# Fitting a nanobody to the surface of a Rhizobium toxin

The surface that this nanobody covers on its target, a toxin from Rhizobium, is a helical face bordered by the N-terminal strand. Nonpolar and aromatic side chains lie among charged ones, many of them acidic. All structures and binding outcomes described here are computed predictions, and none comes from an experiment.

Target sequence: MAAYRLTQTADARLSGIYEYSHLTFGEAQADAYLIDLHRIFELLAETPFMGRDCSELGTGLRRILHRRHVAFYRIMPEGVLIVYIIGADQLPEKHLRPDQ

Starting nanobody: QVQLVESGGGLVQPGGSLRLSCAASGFTRHELLVLTMGWFRQAPGQGLEAVAAISLSLGSTYYADSVKGRFTISRDNSKNTLYLQMNSLRAEDTAVYYCAARRGGVSPRADYYDYWGQGTLVTVSS

In the starting complex, CDR1 lies against the helices: binder L33 contacts target Y18, D31, L34 and I35, while binder R29 forms salt bridges with target E27 and D31. CDR2 covers the area around target H38. CDR3 meets the strand and pairs its R103 and R109 with target D11 and E78, respectively.

Each trial modifies the reference, the best design so far, and is compared with it. Substitutions carry forward only when they yield a new reference.

## The H38 patch and the target's N-terminus

In trial 1, L58→F in CDR2 gives a poorer predicted binder. Like leucine, phenylalanine rests on target H38 and R39. CDR3, however, gains a salt bridge to target E42 while losing packing against M1, R5 and D11, so the ring may shift how the binder sits.

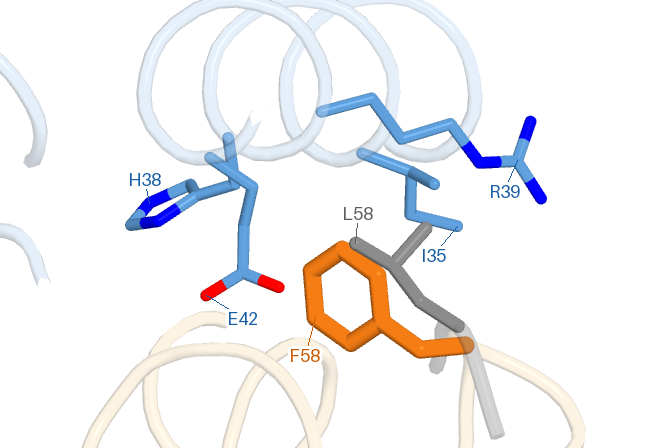
Binder L58→F beside target I35, H38, R39 and E42, with the old side chain gray, the new one orange and target residues blue. The close-ups each come from a single predicted structure, whose polar contacts are dashed; the text counts only contacts that most of the models share.

Trial 2 makes Y62→V in CDR2, and predicted affinity decreases. Both side chains touch target M1, so the contacts offer no clear explanation.

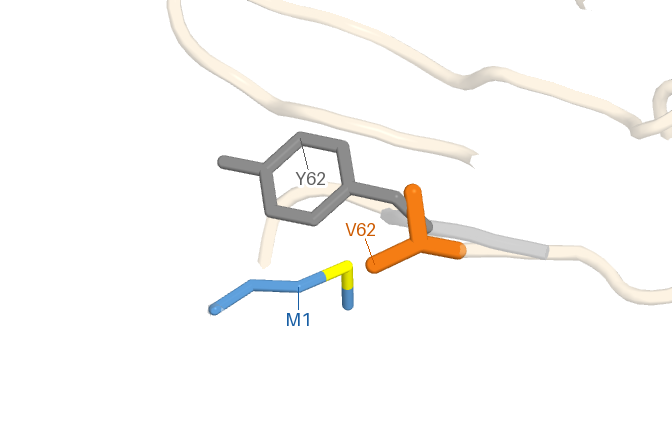
Binder Y62→V beside target M1.

For L58→G in trial 3, the predicted effect is strongly negative. Glycine removes the side chain that lies on target H38 and R39, and the binder can no longer be placed reliably. Together with trial 1, this suggests that the site needs nonpolar bulk of about leucine's size and shape.

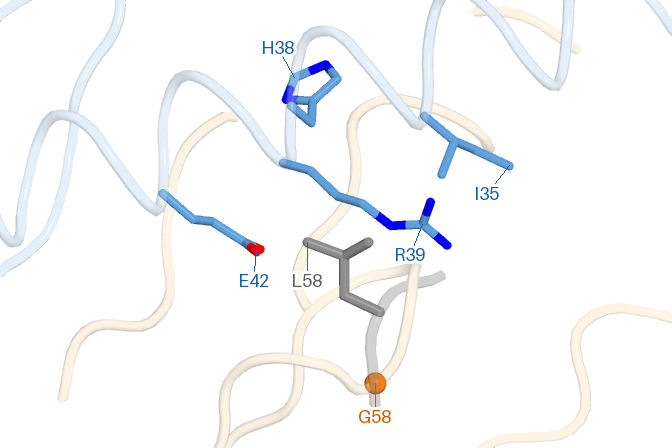
Binder L58→G with target I35, H38, R39 and E42.

Trial 4, S107→R in CDR3, is predicted to destabilize the complex greatly. Serine only grazes target A3, whereas arginine lies against target M1 and hydrogen-bonds to its backbone. Other contacts form too, but binder R102 loses its hydrogen bond to target Y4, and packing against target D11 and R5 is lost. Accommodating the long side chain probably disturbs the loop.

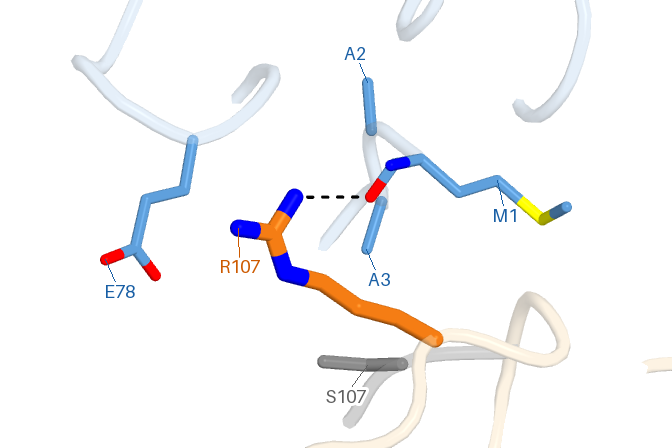
Binder S107→R near target M1, A2, A3 and E78.

## The helical face and the adjoining strand

With L33→F in CDR1, trial 5 produces a much poorer predicted binder. Phenylalanine keeps leucine's contacts with target D31, L34 and I35 but loses Y18, and binder H30 gives up its hydrogen bond to target S15. The rigid ring seems to fit between the helices less well than a branched side chain.

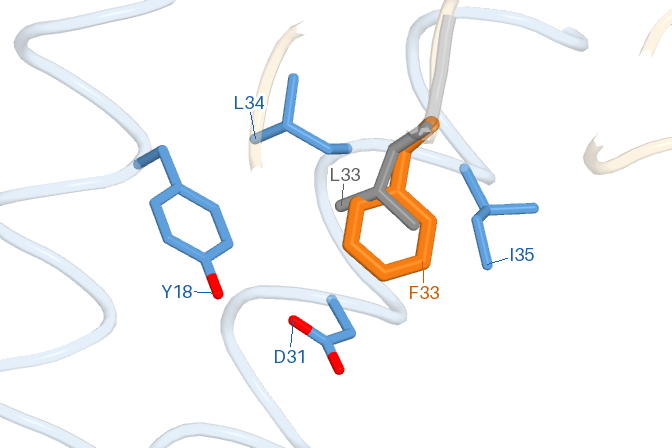
Binder L33→F among target Y18, D31, L34 and I35.

Trial 6 combines V34→H in CDR1 with R102→E in CDR3, and predicted affinity decreases. Histidine keeps valine's contact with target L34 but trades H38 for L14. Glutamate removes a positive charge near target R5, yet forfeits arginine's hydrogen bond to the target Y4 backbone. Either substitution could be responsible.

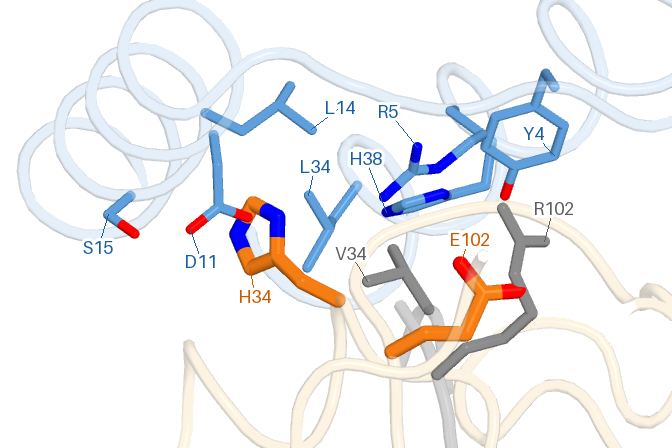
Binder V34→H and R102→E with target Y4, R5, L14, L34 and H38.

The predicted effect of V106→W in CDR3, trial 7, is negative. Tryptophan lies against target M1 as valine does and finds no new partner, which leaves the decline unexplained.

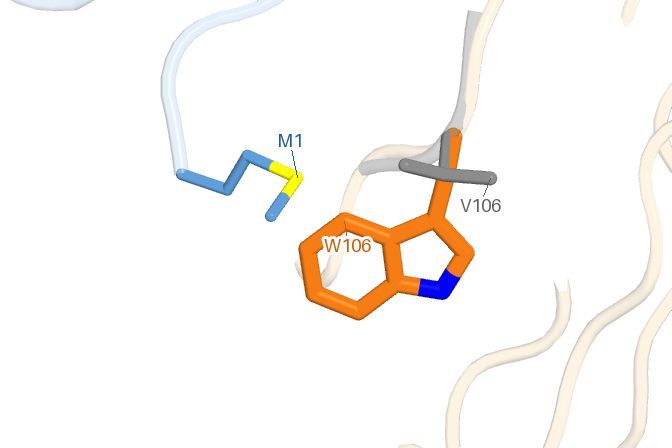
Binder V106→W beside target M1.

Trial 8 pairs V34→I with S107→I and gives a better predicted binder. Binder I34 stays on target H38 but leaves L34, while I107 packs against target A3, which serine only brushes. Binder H30 also switches its hydrogen bond from target S15 to D11. Added nonpolar bulk may help, although this trial cannot say at which position. Both substitutions enter the new reference.

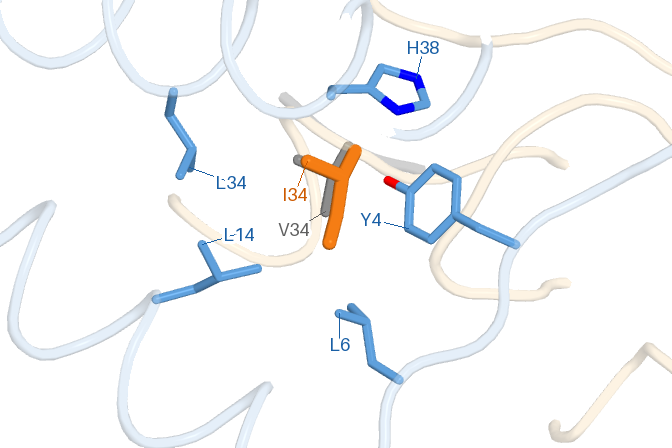
Binder V34→I with target Y4, L6, L14, L34 and H38.

## The acidic residues and the surroundings of H38

In trial 9, E31→Y in CDR1 and R109→T in CDR3 are together predicted to destabilize the complex. Tyrosine removes a negative charge near target D11 but makes little contact itself. Threonine replaces a salt bridge to target E78 with a hydrogen bond. That exchange may outweigh any relief of repulsion, though the effects cannot be separated.

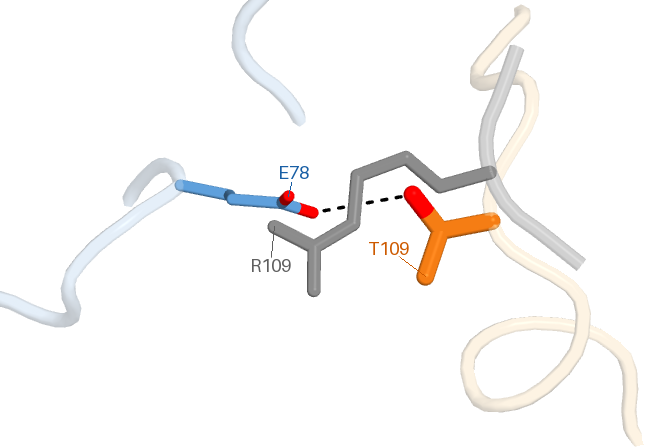
Binder R109→T beside target E78.

Trial 10 introduces S57→Y in CDR2 and G104→R in CDR3, and predicted affinity decreases sharply. In the reference, serine sits against target I35, and glycine skims target Y4 and H38. The variant has no dependable binding position, perhaps because one or both large side chains lack room.

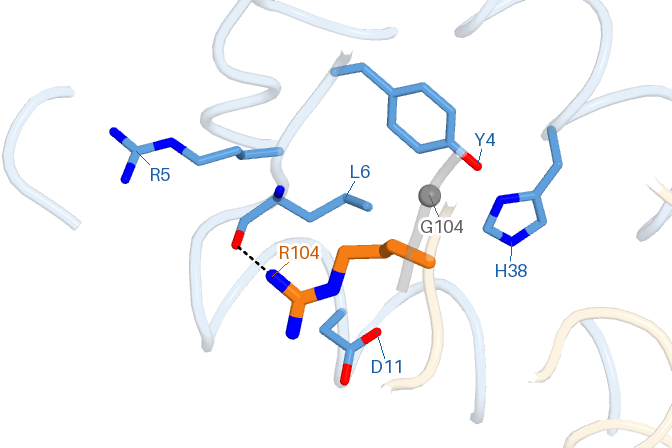
Binder G104→R near target Y4, R5, L6, D11 and H38.

S55→I in CDR2, trial 11, yields a poorer predicted binder. Isoleucine presses against target H38, which serine touches only lightly in this reference. Serine hydrogen-bonds to that histidine in the starting complex, so a small polar group may suit the site better.

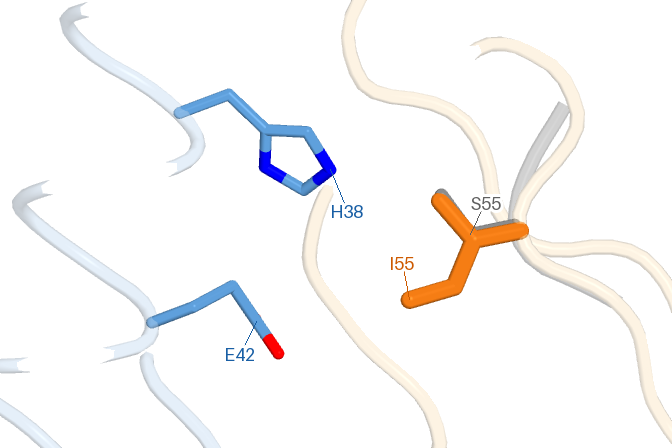
Binder S55→I beside target H38 and E42.

In trial 12, I34→M leaves predicted affinity essentially unchanged. Isoleucine contacts target H38, and the longer, flexible methionine also reaches Y4, L14, L34 and F41. The cost of ordering that side chain may offset its wider contact. The reference keeps I34.

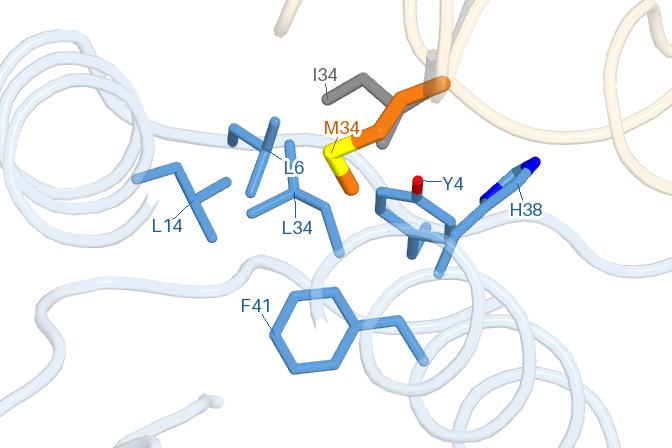
Binder I34→M among target Y4, L6, L14, L34, H38 and F41.

## The strand edge and its charged neighbours

Trial 13 makes R102→G and R103→H in CDR3, with a strongly negative predicted effect. Glycine loses the hydrogen bond to the target Y4 backbone. Histidine loses the packing and salt bridge with target D11 and merely grazes Y4. The missing charge pair is a plausible cause, but glycine may also loosen the loop.

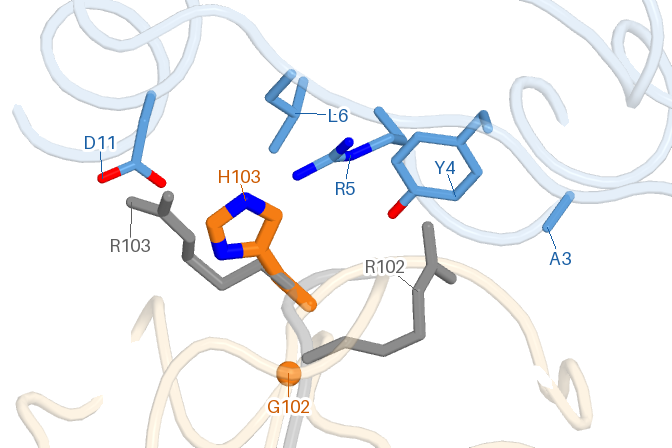
Binder R102→G and R103→H with target A3, Y4, R5, L6 and D11.

In trial 14, R102→Y increases predicted affinity. Tyrosine gives up arginine's hydrogen bond and lies lightly along target A3, Y4 and R5, while the backbone of binder V106 gains a hydrogen bond to target E42. Relief of repulsion from target R5 may contribute. Glutamate and glycine also remove the positive charge, but their accompanying substitutions may mask any benefit. Y102 joins the reference.

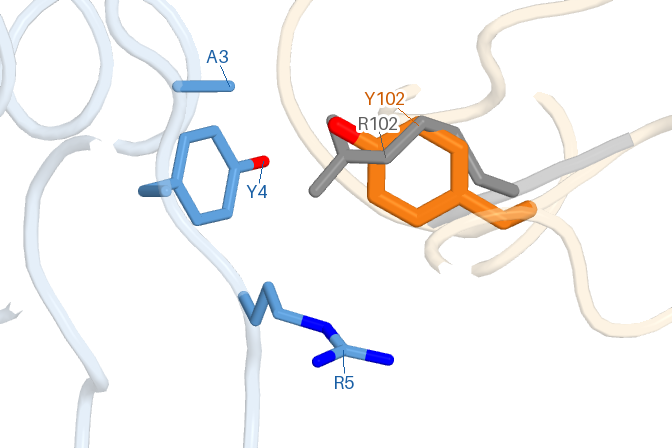
Binder R102→Y beside target A3, Y4 and R5.

The predicted effect of G105→V in CDR3, trial 15, is neutral. Valine fits against target A3, Y4 and E42, which glycine scarcely reaches. Losses elsewhere, including the hydrogen bond from binder S55 to target H38, may cancel the gain. G105 stays.

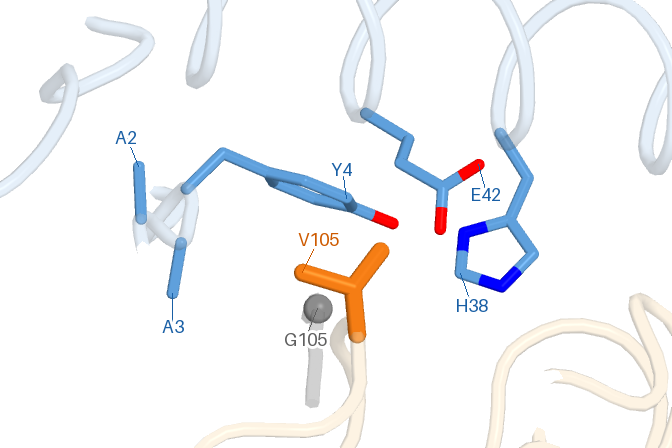
Binder G105→V with target A2, A3, Y4, H38 and E42.

Trial 16, S60→T in CDR2, makes no appreciable difference to predicted affinity. Both residues offer a hydroxyl and make only marginal contact with target E42. The reference retains serine.

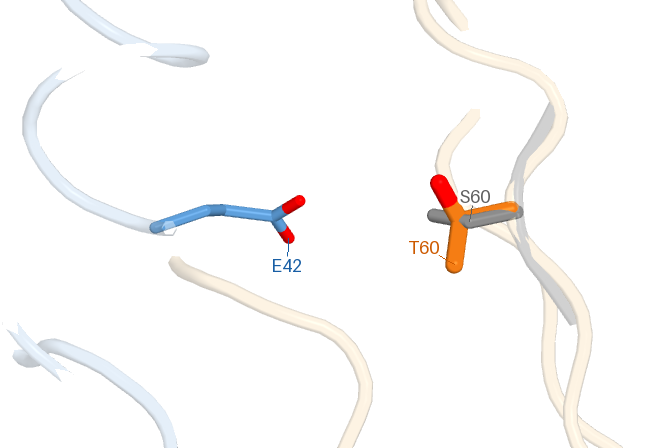
Binder S60→T beside target E42.

Trial 17 restores a starting residue with I107→S and is predicted to stabilize the complex. Packing against target A3 fades to a light touch, while in CDR1, binder R29 regains its salt bridge to target E27. A small residue here may let the whole binder settle better, consistent with trial 4. This variant becomes the reference. The result also points to V34→I as the helpful part of trial 8, although position 102 has changed in between.

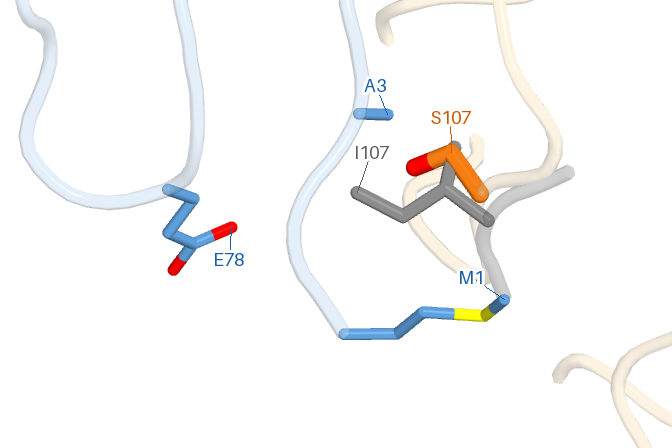
Binder I107→S near target M1, A3 and E78.

With R109→E in trial 18, predicted affinity stays about the same. Glutamate still lies against target E78, but neighbouring like charges replace the salt bridge. That bridge therefore seems to contribute little, which weakens it as an explanation for trial 9. R109 is retained.

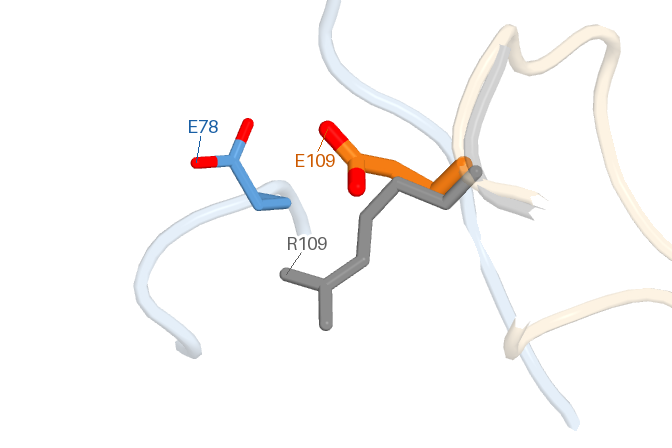
Binder R109→E beside target E78.

## The interface as a whole

The best design is the reference from trial 17, which differs from the start by V34→I and R102→Y. It is a far better predicted binder than the starting nanobody, and its interface is modelled with confidence.

Final nanobody: QVQLVESGGGLVQPGGSLRLSCAASGFTRHELLILTMGWFRQAPGQGLEAVAAISLSLGSTYYADSVKGRFTISRDNSKNTLYLQMNSLRAEDTAVYYCAAYRGGVSPRADYYDYWGQGTLVTVSS

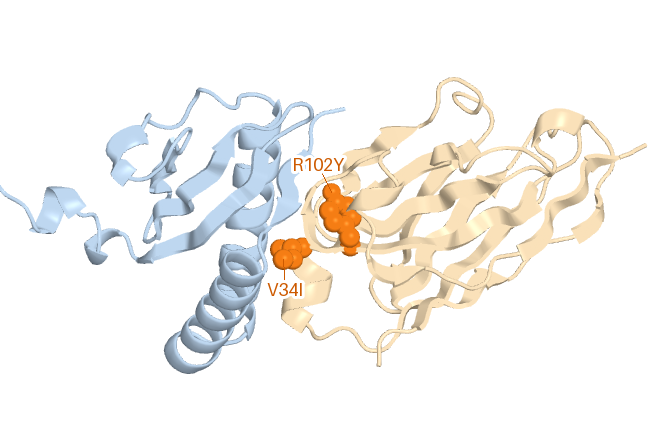
The final complex, with the target pale blue, the binder pale orange and the substituted side chains I34 and Y102 as orange spheres.

On the helical face, the predictions favor medium-sized aliphatic side chains: binder L33 against target Y18, L34 and I35, binder I34 (or methionine) against target L34 and H38, and binder L58 over target H38 and R39. Around this core, the best design keeps binder R29 paired with target E27 and D31, and binder R103 with target D11, though neither arginine is tested alone. Beside target R5, uncharged tyrosine is preferred to arginine at binder position 102.

Elsewhere on the binder, the predictions favor serine at 55 and 107, tyrosine over valine at 62, and valine over tryptophan at 106. They argue against phenylalanine at 33 or 58, glycine at 58, arginine at 107, and enlarging 57 and 104 together. Extra contact alone does not reliably raise predicted affinity on this surface, where a side chain appears to do best if it fills its own site without unsettling the other loops.